# Redesigning a minibinder for an AsnC/Lrp ligand-binding domain

Our target was an AsnC/Lrp transcription regulator ligand-binding domain-containing protein from Nitrososphaerota.

Target sequence: MDIDESQLGFGVKAYVGINRDPKFKTDIHESLLEIPEIDRIIEVTGRFDLMVGALAEDLEQLHNIVVDKIGKIDGIQNTETFVELERTEKSPMYLSN

Starting binder: MSKRALKKAIKLIEILFRAAGLKLRPRFKFDDGLYRGYLYDIDDDDDDVVGEVEVEKIDDDDDDDDDDDVYQLIFDFKKNGVWHRHIIIIR

Predicted structure:
């Protein structure tokens, strides 16, 4: 590895899929709100209960957020972390004329 | 095959293992661009596997440069009763 990724000074954006015990739903939501690196909390249908957006300086910090902050919350059962490679943002378009 | 991307993957795996308190016991099996290894608790003498790491070459669209290979790292592990999976692309 020719470049230490910490030298880039850029963050890593990730989406964390979470399964949790519904008994702890409110407590988990409140705990997630206290984690400064999380920028969104989304309840979803499908194989996860929650999708959480997280910002980290590098992959090591991302790991610590997921394991030591999210994963220590009572009621969390498992996580799956997807690291964002590229994002294109676009407003929906429709014919207006 | 890109040695640069593979070196990045190995180094990242070692950093993440140490942060998780895990160690890789050595039997990467290599088969058609896939490396697989097993993880054990670094401070525990048990012989139970507590995680698995896979490094797989993702389809290379460019044949001109060894450093163009793209790898997917899947890091599955259990910590404090919770299963985690990290899916990382290494270029």
């Amino acid at each position: 590895m020719d470049i230490d990724e910490s030298q880039l000074g850029f963050g890593v954006k990730a989406y964390v899929g979470i399964n949790r015990d519904p008994k702890f739903k409110t407590d988990i939501h409140e705990s997630l709100l206290e984690i400064p690196e999380i920028d969104r909390i989304i309840e979803v249908t499908g194989r996860f209960d929650l999708m959480v957006g997280a910002l980290a300086e590098d992959l090591e910090q991302l790991h610590n957020i997921v394991v030591d902050k999210i994963g220590k919350i009572d009621g969390i059962q498992n996580t799956e972390t997807f690291v964002e490679l590229e994002r294109t943002e676009k407003s929906p378009m429709y014919l207006s004329n | 095959m890109s040695k640069r991307a593979l070196k990045k993957a190995i180094k990242l795996i070692e950093i993440l293992f140490r942060a998780a308190g895990l160690k890789l016991r050595p039997r990467f099996k290599f088969d058609d661009g896939l490396y697989r290894g097993y993880l054990y608790d670094i401070d525990d003498d048990d012989d139970d596997v507590v995680g698995e790491v896979e490094v797989e070459k993702i389809d290379d669209d460019d044949d001109d440069d060894d450093d163009d290979d793209v790898y997917q790292l899947i890091f599955d592990f259990k910590k404090n009763g919770v299963w985690h999976r990290h899916i990382i692309i290494i270029r």

Every structure and every effect on binding described here was computed, not measured.

## V82I

Let's begin with V82I, in the binder's fifth strand, where valine rested against target I76 and N78. The mutant's predicted interaction with the target was preserved, and the starting design remained the parent, our basis for comparison. Isoleucine leaned on target G71 instead, and binder I87 gained a backbone hydrogen bond to target V83. Apparently the rearranged contacts were worth about as much as the old ones.

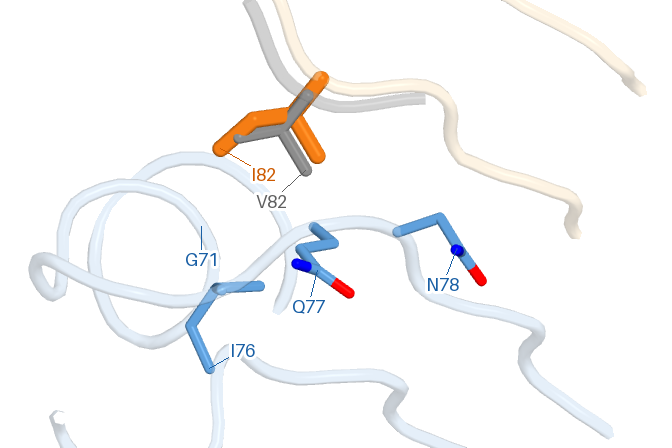
V82I near target G71, I76, Q77 and N78, with the old side chain in gray, the new one in orange and target residues in blue. The close-ups each come from a single predicted structure, whose polar contacts are dashed; the text counts only contacts that most of the models share.

## K78R

K78R replaced a fourth-strand lysine that had no lasting contact with the target. In silico, affinity was on par with the parent's, so the parent stayed. Arginine kept the charge and found no partner either. Binder L16 lost touch with target H63, at no evident cost.

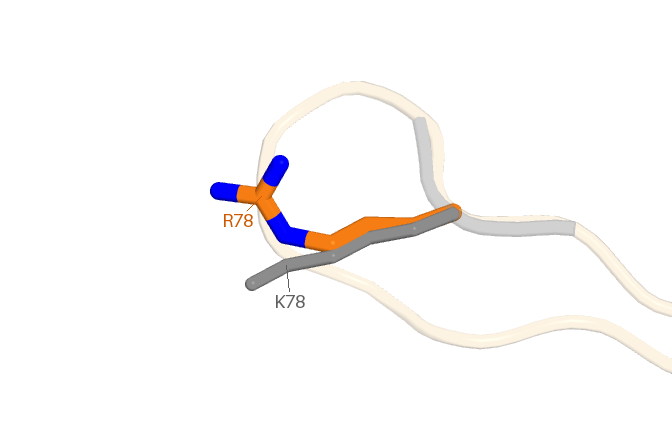
K78R, with no target residue near enough to draw.

## K7R

K7R made the same exchange in the first helix, at another lysine without a steady partner. The modelled complex formed as readily as before, and the replacement was set aside. Arginine also stayed clear of the target, so there was presumably little to gain or lose.

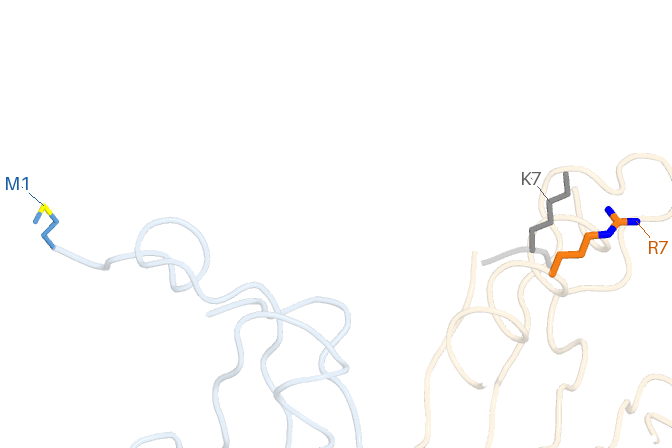
K7R, shown with target M1.

## A19H

Further along that helix, A19H replaced an alanine that only grazed target H63 and N64. Predicted affinity stayed the same, and so did the parent. Histidine lay against target E60 and hydrogen-bonded to it. Why no gain? Perhaps a bond to a well-hydrated carboxylate merely replaced bonds to water.

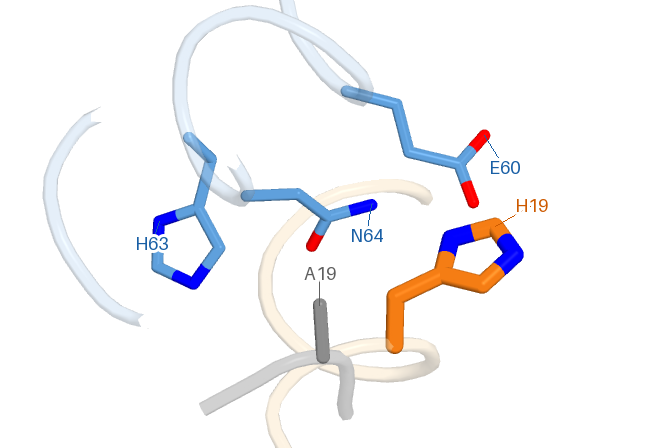
A19H beside target E60, H63 and N64.

## V82T

With V82T we returned to the valine beside target I76 and N78. Computed binding matched the parent's, and valine was retained. Threonine gave up those contacts, but hydrogen-bonded to the backbone of target G71. Like valine and isoleucine, it branches close to the backbone and suits a strand, which may explain the tolerance.

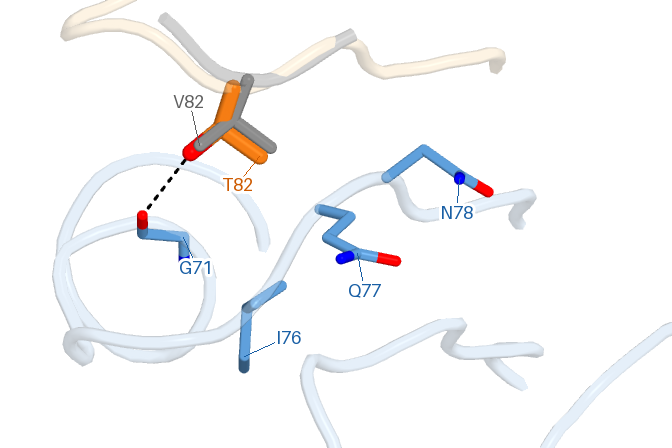
V82T near target G71, I76, Q77 and N78.

## A19F

A19F put an aromatic ring in place of the alanine at the fringe of target H63 and N64. The predicted association seemed to hold, leaving the parent unchanged. Phenylalanine settled against target E60, as histidine had. This spot evidently had room for a ring, polar or not, but offered little reward for one.

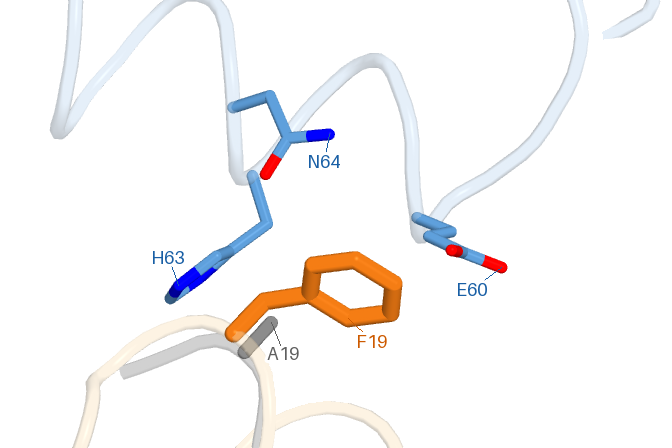
A19F beside target E60, H63 and N64.

## W83N

Next came W83N, at a fifth-strand tryptophan whose backbone hydrogen-bonded to target T79. The modelled interaction was preserved, and the mutant was not carried forward. Asparagine kept that bond, added a backbone bond to target Q77 and hydrogen-bonded to target N78, while binder A19 and A20 met target E60 and H63, respectively. The large ring seemed dispensable, probably because this position worked mainly through its backbone.

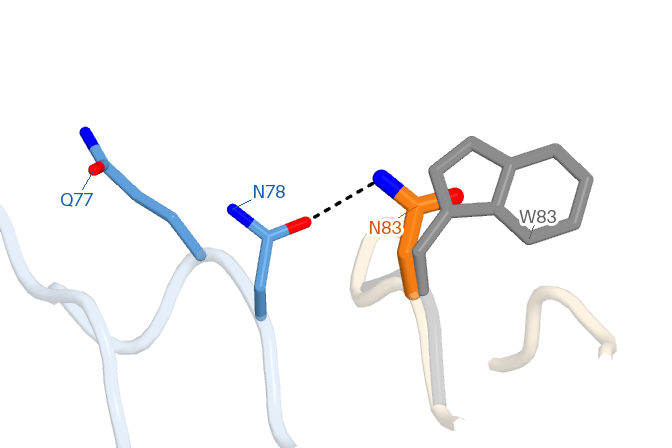
W83N next to target Q77 and N78.

## W83T+R85M

W83T+R85M changed that tryptophan together with a nearby arginine. Both had backbone bonds to target T79, and R85 also bonded to the backbone of target T81 and lay against target E80. In silico, affinity declined relative to the parent, and the pair was dropped.

The backbone bonds survived, and methionine still touched target E80. Binder I87 lost its contact with E80, though it and binder I88 both reached target V83. Removing a positive charge beside a glutamate is a plausible cause, but the threonine's share could not be separated.

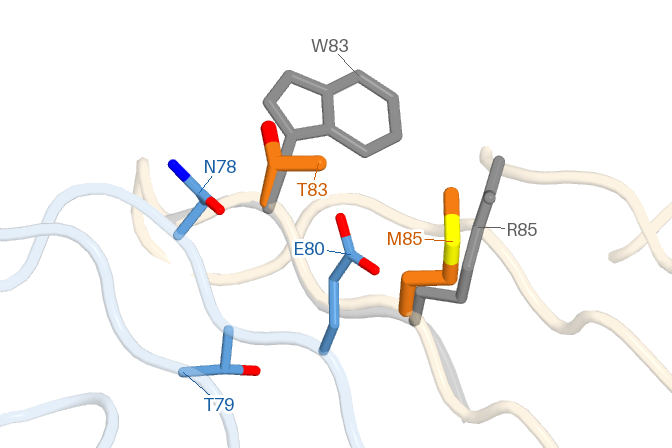
W83T+R85M with target N78, T79 and E80.

## I10R

I10R replaced a first-helix isoleucine that had no steady contact with the target. The modelled complex formed more readily, and this mutant became the parent. Arginine made no steady contact either, so the interface doesn't explain the gain. It might have favored the helix or complemented the target's overall negative charge, but that is conjecture.

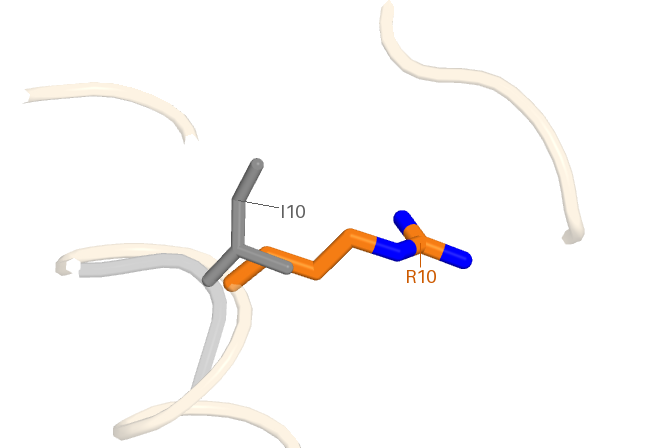
I10R, with no target residue close enough to show.

## H84S

H84S altered a fifth-strand histidine that nestled against target V66, V67 and T79 and hydrogen-bonded to T79. Predicted affinity went down sharply, and we kept the I10R parent. The mutant could no longer be placed reliably on the target, so there were no new contacts to inspect. Serine is probably too short to bridge the target's helix and strand as the histidine ring did.

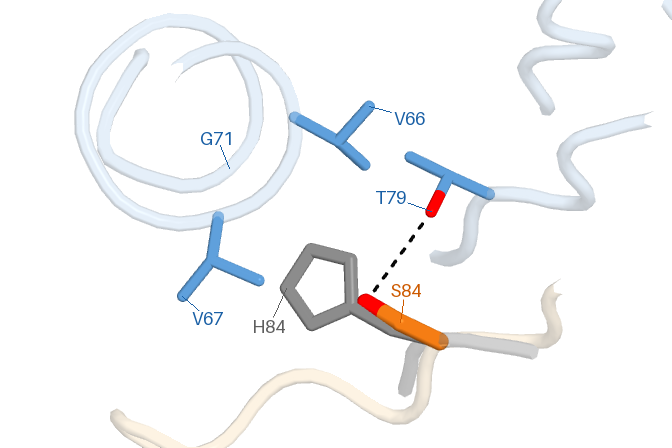
H84S with target V66, V67, G71 and T79.

## L16E+V82H

L16E+V82H combined a replacement in the helix, where leucine touched target H63, with one at the valine beside target I76 and N78. Computed binding was far weaker than the parent's, and neither replacement was kept. No trustworthy bound arrangement emerged. Glutamate may have brought charge into a nonpolar contact near acidic target E60, or histidine may have fitted poorly where branched side chains had been tolerated. Either or both could be responsible.

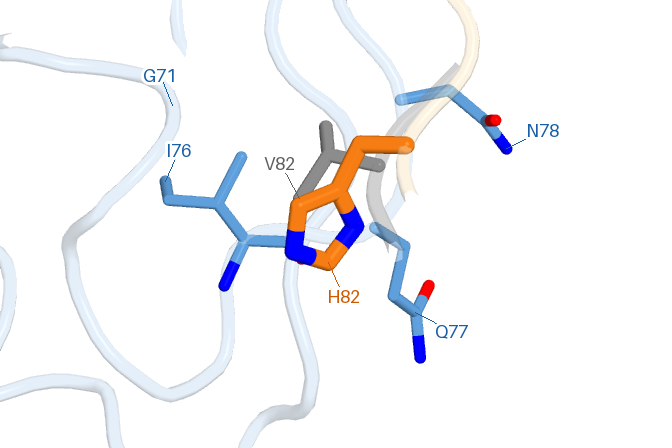
The V82H replacement near target G71, I76, Q77 and N78.

## L12A+H86F

In L12A+H86F, the helix leucine had rested on target L59, while the strand histidine had touched target V66 and hydrogen-bonded to target H63. The predicted association seemed to improve, and this mutant became the new parent.

Phenylalanine spread across target L62, H63, V66, V67 and T81. Alanine only brushed target L59, but binder I15 now reached that residue. Binder A19 took over from L16 against target H63, adding a hydrogen bond through its backbone. A hydrophobic ring on this largely nonpolar patch is an appealing explanation, although the smaller alanine may have let the helix settle. The credit belongs to the pair.

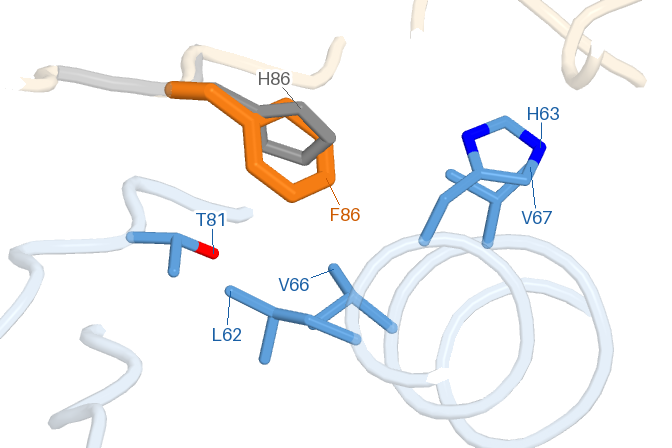
The H86F replacement among target L62, H63, V66, V67 and T81.

## H84L+R91L

H84L+R91L introduced leucines at the histidine spanning target V66, V67 and T79, and at the terminal arginine, which only skimmed target L85. The predicted interaction was greatly weakened, so the parent stood. The model gave no dependable placement for this mutant. Given the serine result, I would suspect position 84, since leucine offers neither a flat ring nor a side-chain hydrogen bond to target T79. Still, R91L was never tested alone.

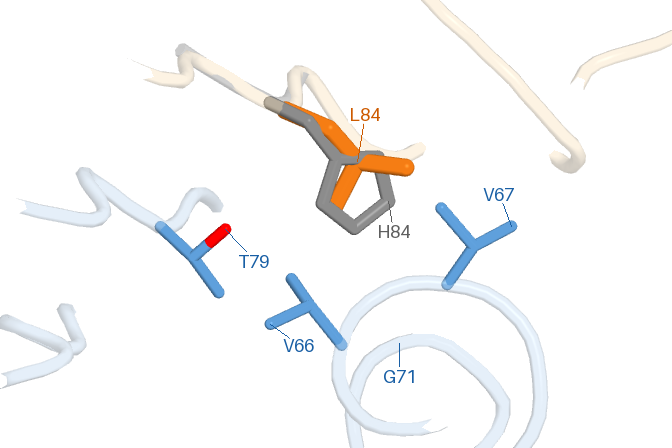
The H84L replacement with target V66, V67, G71 and T79.

## D61N

D61N neutralized a loop aspartate with no persistent target contact. In silico, affinity was level with the parent's, and aspartate was retained. Asparagine had no partner either, suggesting that this charge mattered little. Elsewhere, binder V82 slipped away from target N78 without apparent penalty.

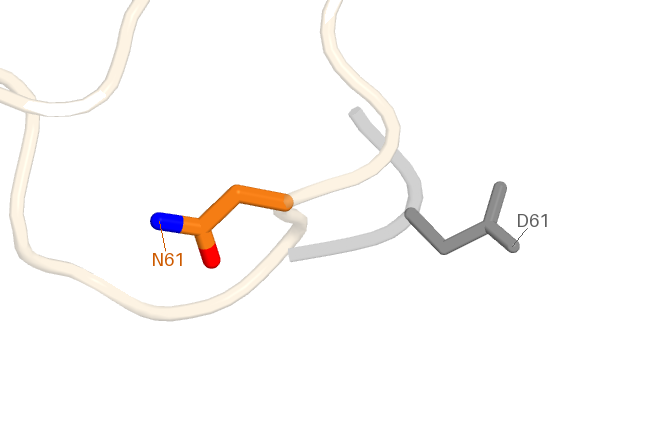
D61N, with no target residue within drawing range.

## F77Y

F77Y added a hydroxyl to the fourth-strand phenylalanine lying against target H63 and V67. The modelled complex formed less readily, and the replacement was rejected. Tyrosine kept both contacts and even hydrogen-bonded to H63. Binder L16 also returned to H63, while binder A19 lost its backbone bond there and binder F86 lost target L62. Possibly the new bond did not repay the cost of taking a hydroxyl out of water.

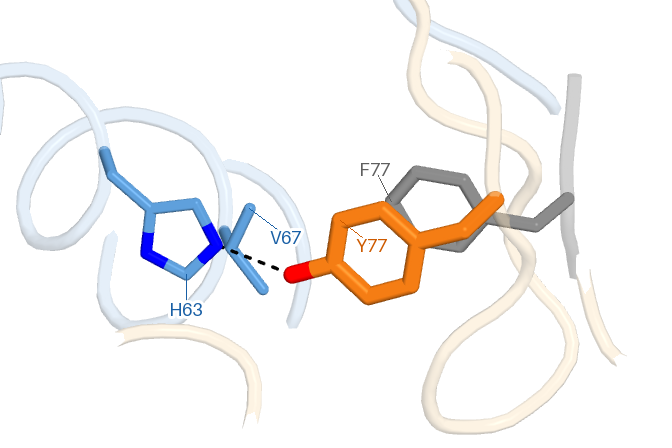
F77Y against target H63 and V67.

## F17M

F17M replaced a first-helix phenylalanine that had no stable contact with the target. Predicted affinity went up, and the replacement was carried forward. Methionine did not engage the target itself, but binder L16 and A20 both came against target H63, so its flexibility may have let the helix reseat. The A19 backbone bond and the F86 contact with target L62 disappeared, just as with F77Y, so those losses alone cannot explain either outcome.

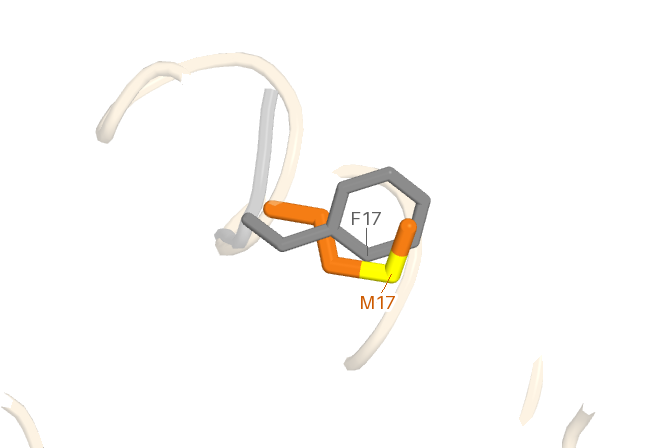
F17M, with no target residue near enough to appear.

## What this target wants from a binder

The best design overall carried I10R+L12A+F17M+H86F. It was predicted to bind far better than the starting design, with a confidently modelled interface.

Final binder: MSKRALKKARKAIEILMRAAGLKLRPRFKFDDGLYRGYLYDIDDDDDDVVGEVEVEKIDDDDDDDDDDDVYQLIFDFKKNGVWHRFIIIIR

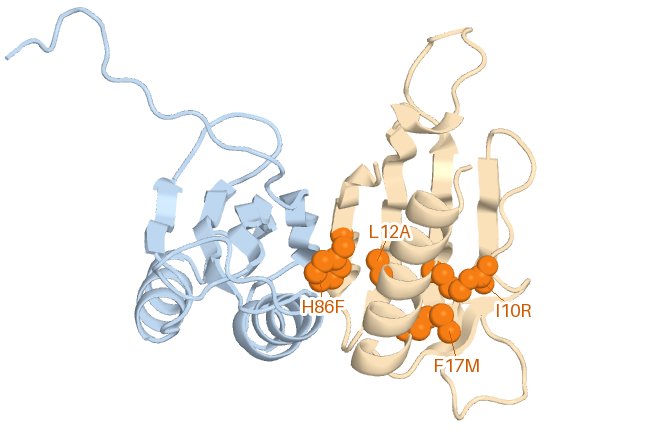
The final complex, with the target in pale blue, the binder in pale orange and side chains that differ from the start as orange spheres.

First, the predictions favor a binder strand that pairs with the target's strand. The backbones of binder W83, R85 and I87 bonded along target Q77, T79 and T81. On that strand, they most clearly favor histidine at 84, against target V66 and V67 and hydrogen-bonded to T79. Arginine at 85 looks worth keeping, since it formed a salt bridge with target E80 in the final model.

Second, they favor nonpolar cover for the target's helix. Binder I15, L16 and I88 covered target L59, the alanines at 19 and 20 met H63, and F77, K79 and F86 lay over V67. Phenylalanine at 86 was favored in combination with alanine at 12. Along the target's strand and the following loop, binder I87 and I89 covered F82 and L85.

Positions 19, 82 and 83 accepted some variety without predicted gain, while arginine at 10 and methionine at 17 helped without steady target contacts. The predictions argue against serine at 84, tyrosine at 77, and the pairs W83T+R85M, L16E+V82H and H84L+R91L. They also caution against adding hydrogen bonds for their own sake, since new side-chain bonds at 19, 77, 82 and 83 brought no computed improvement.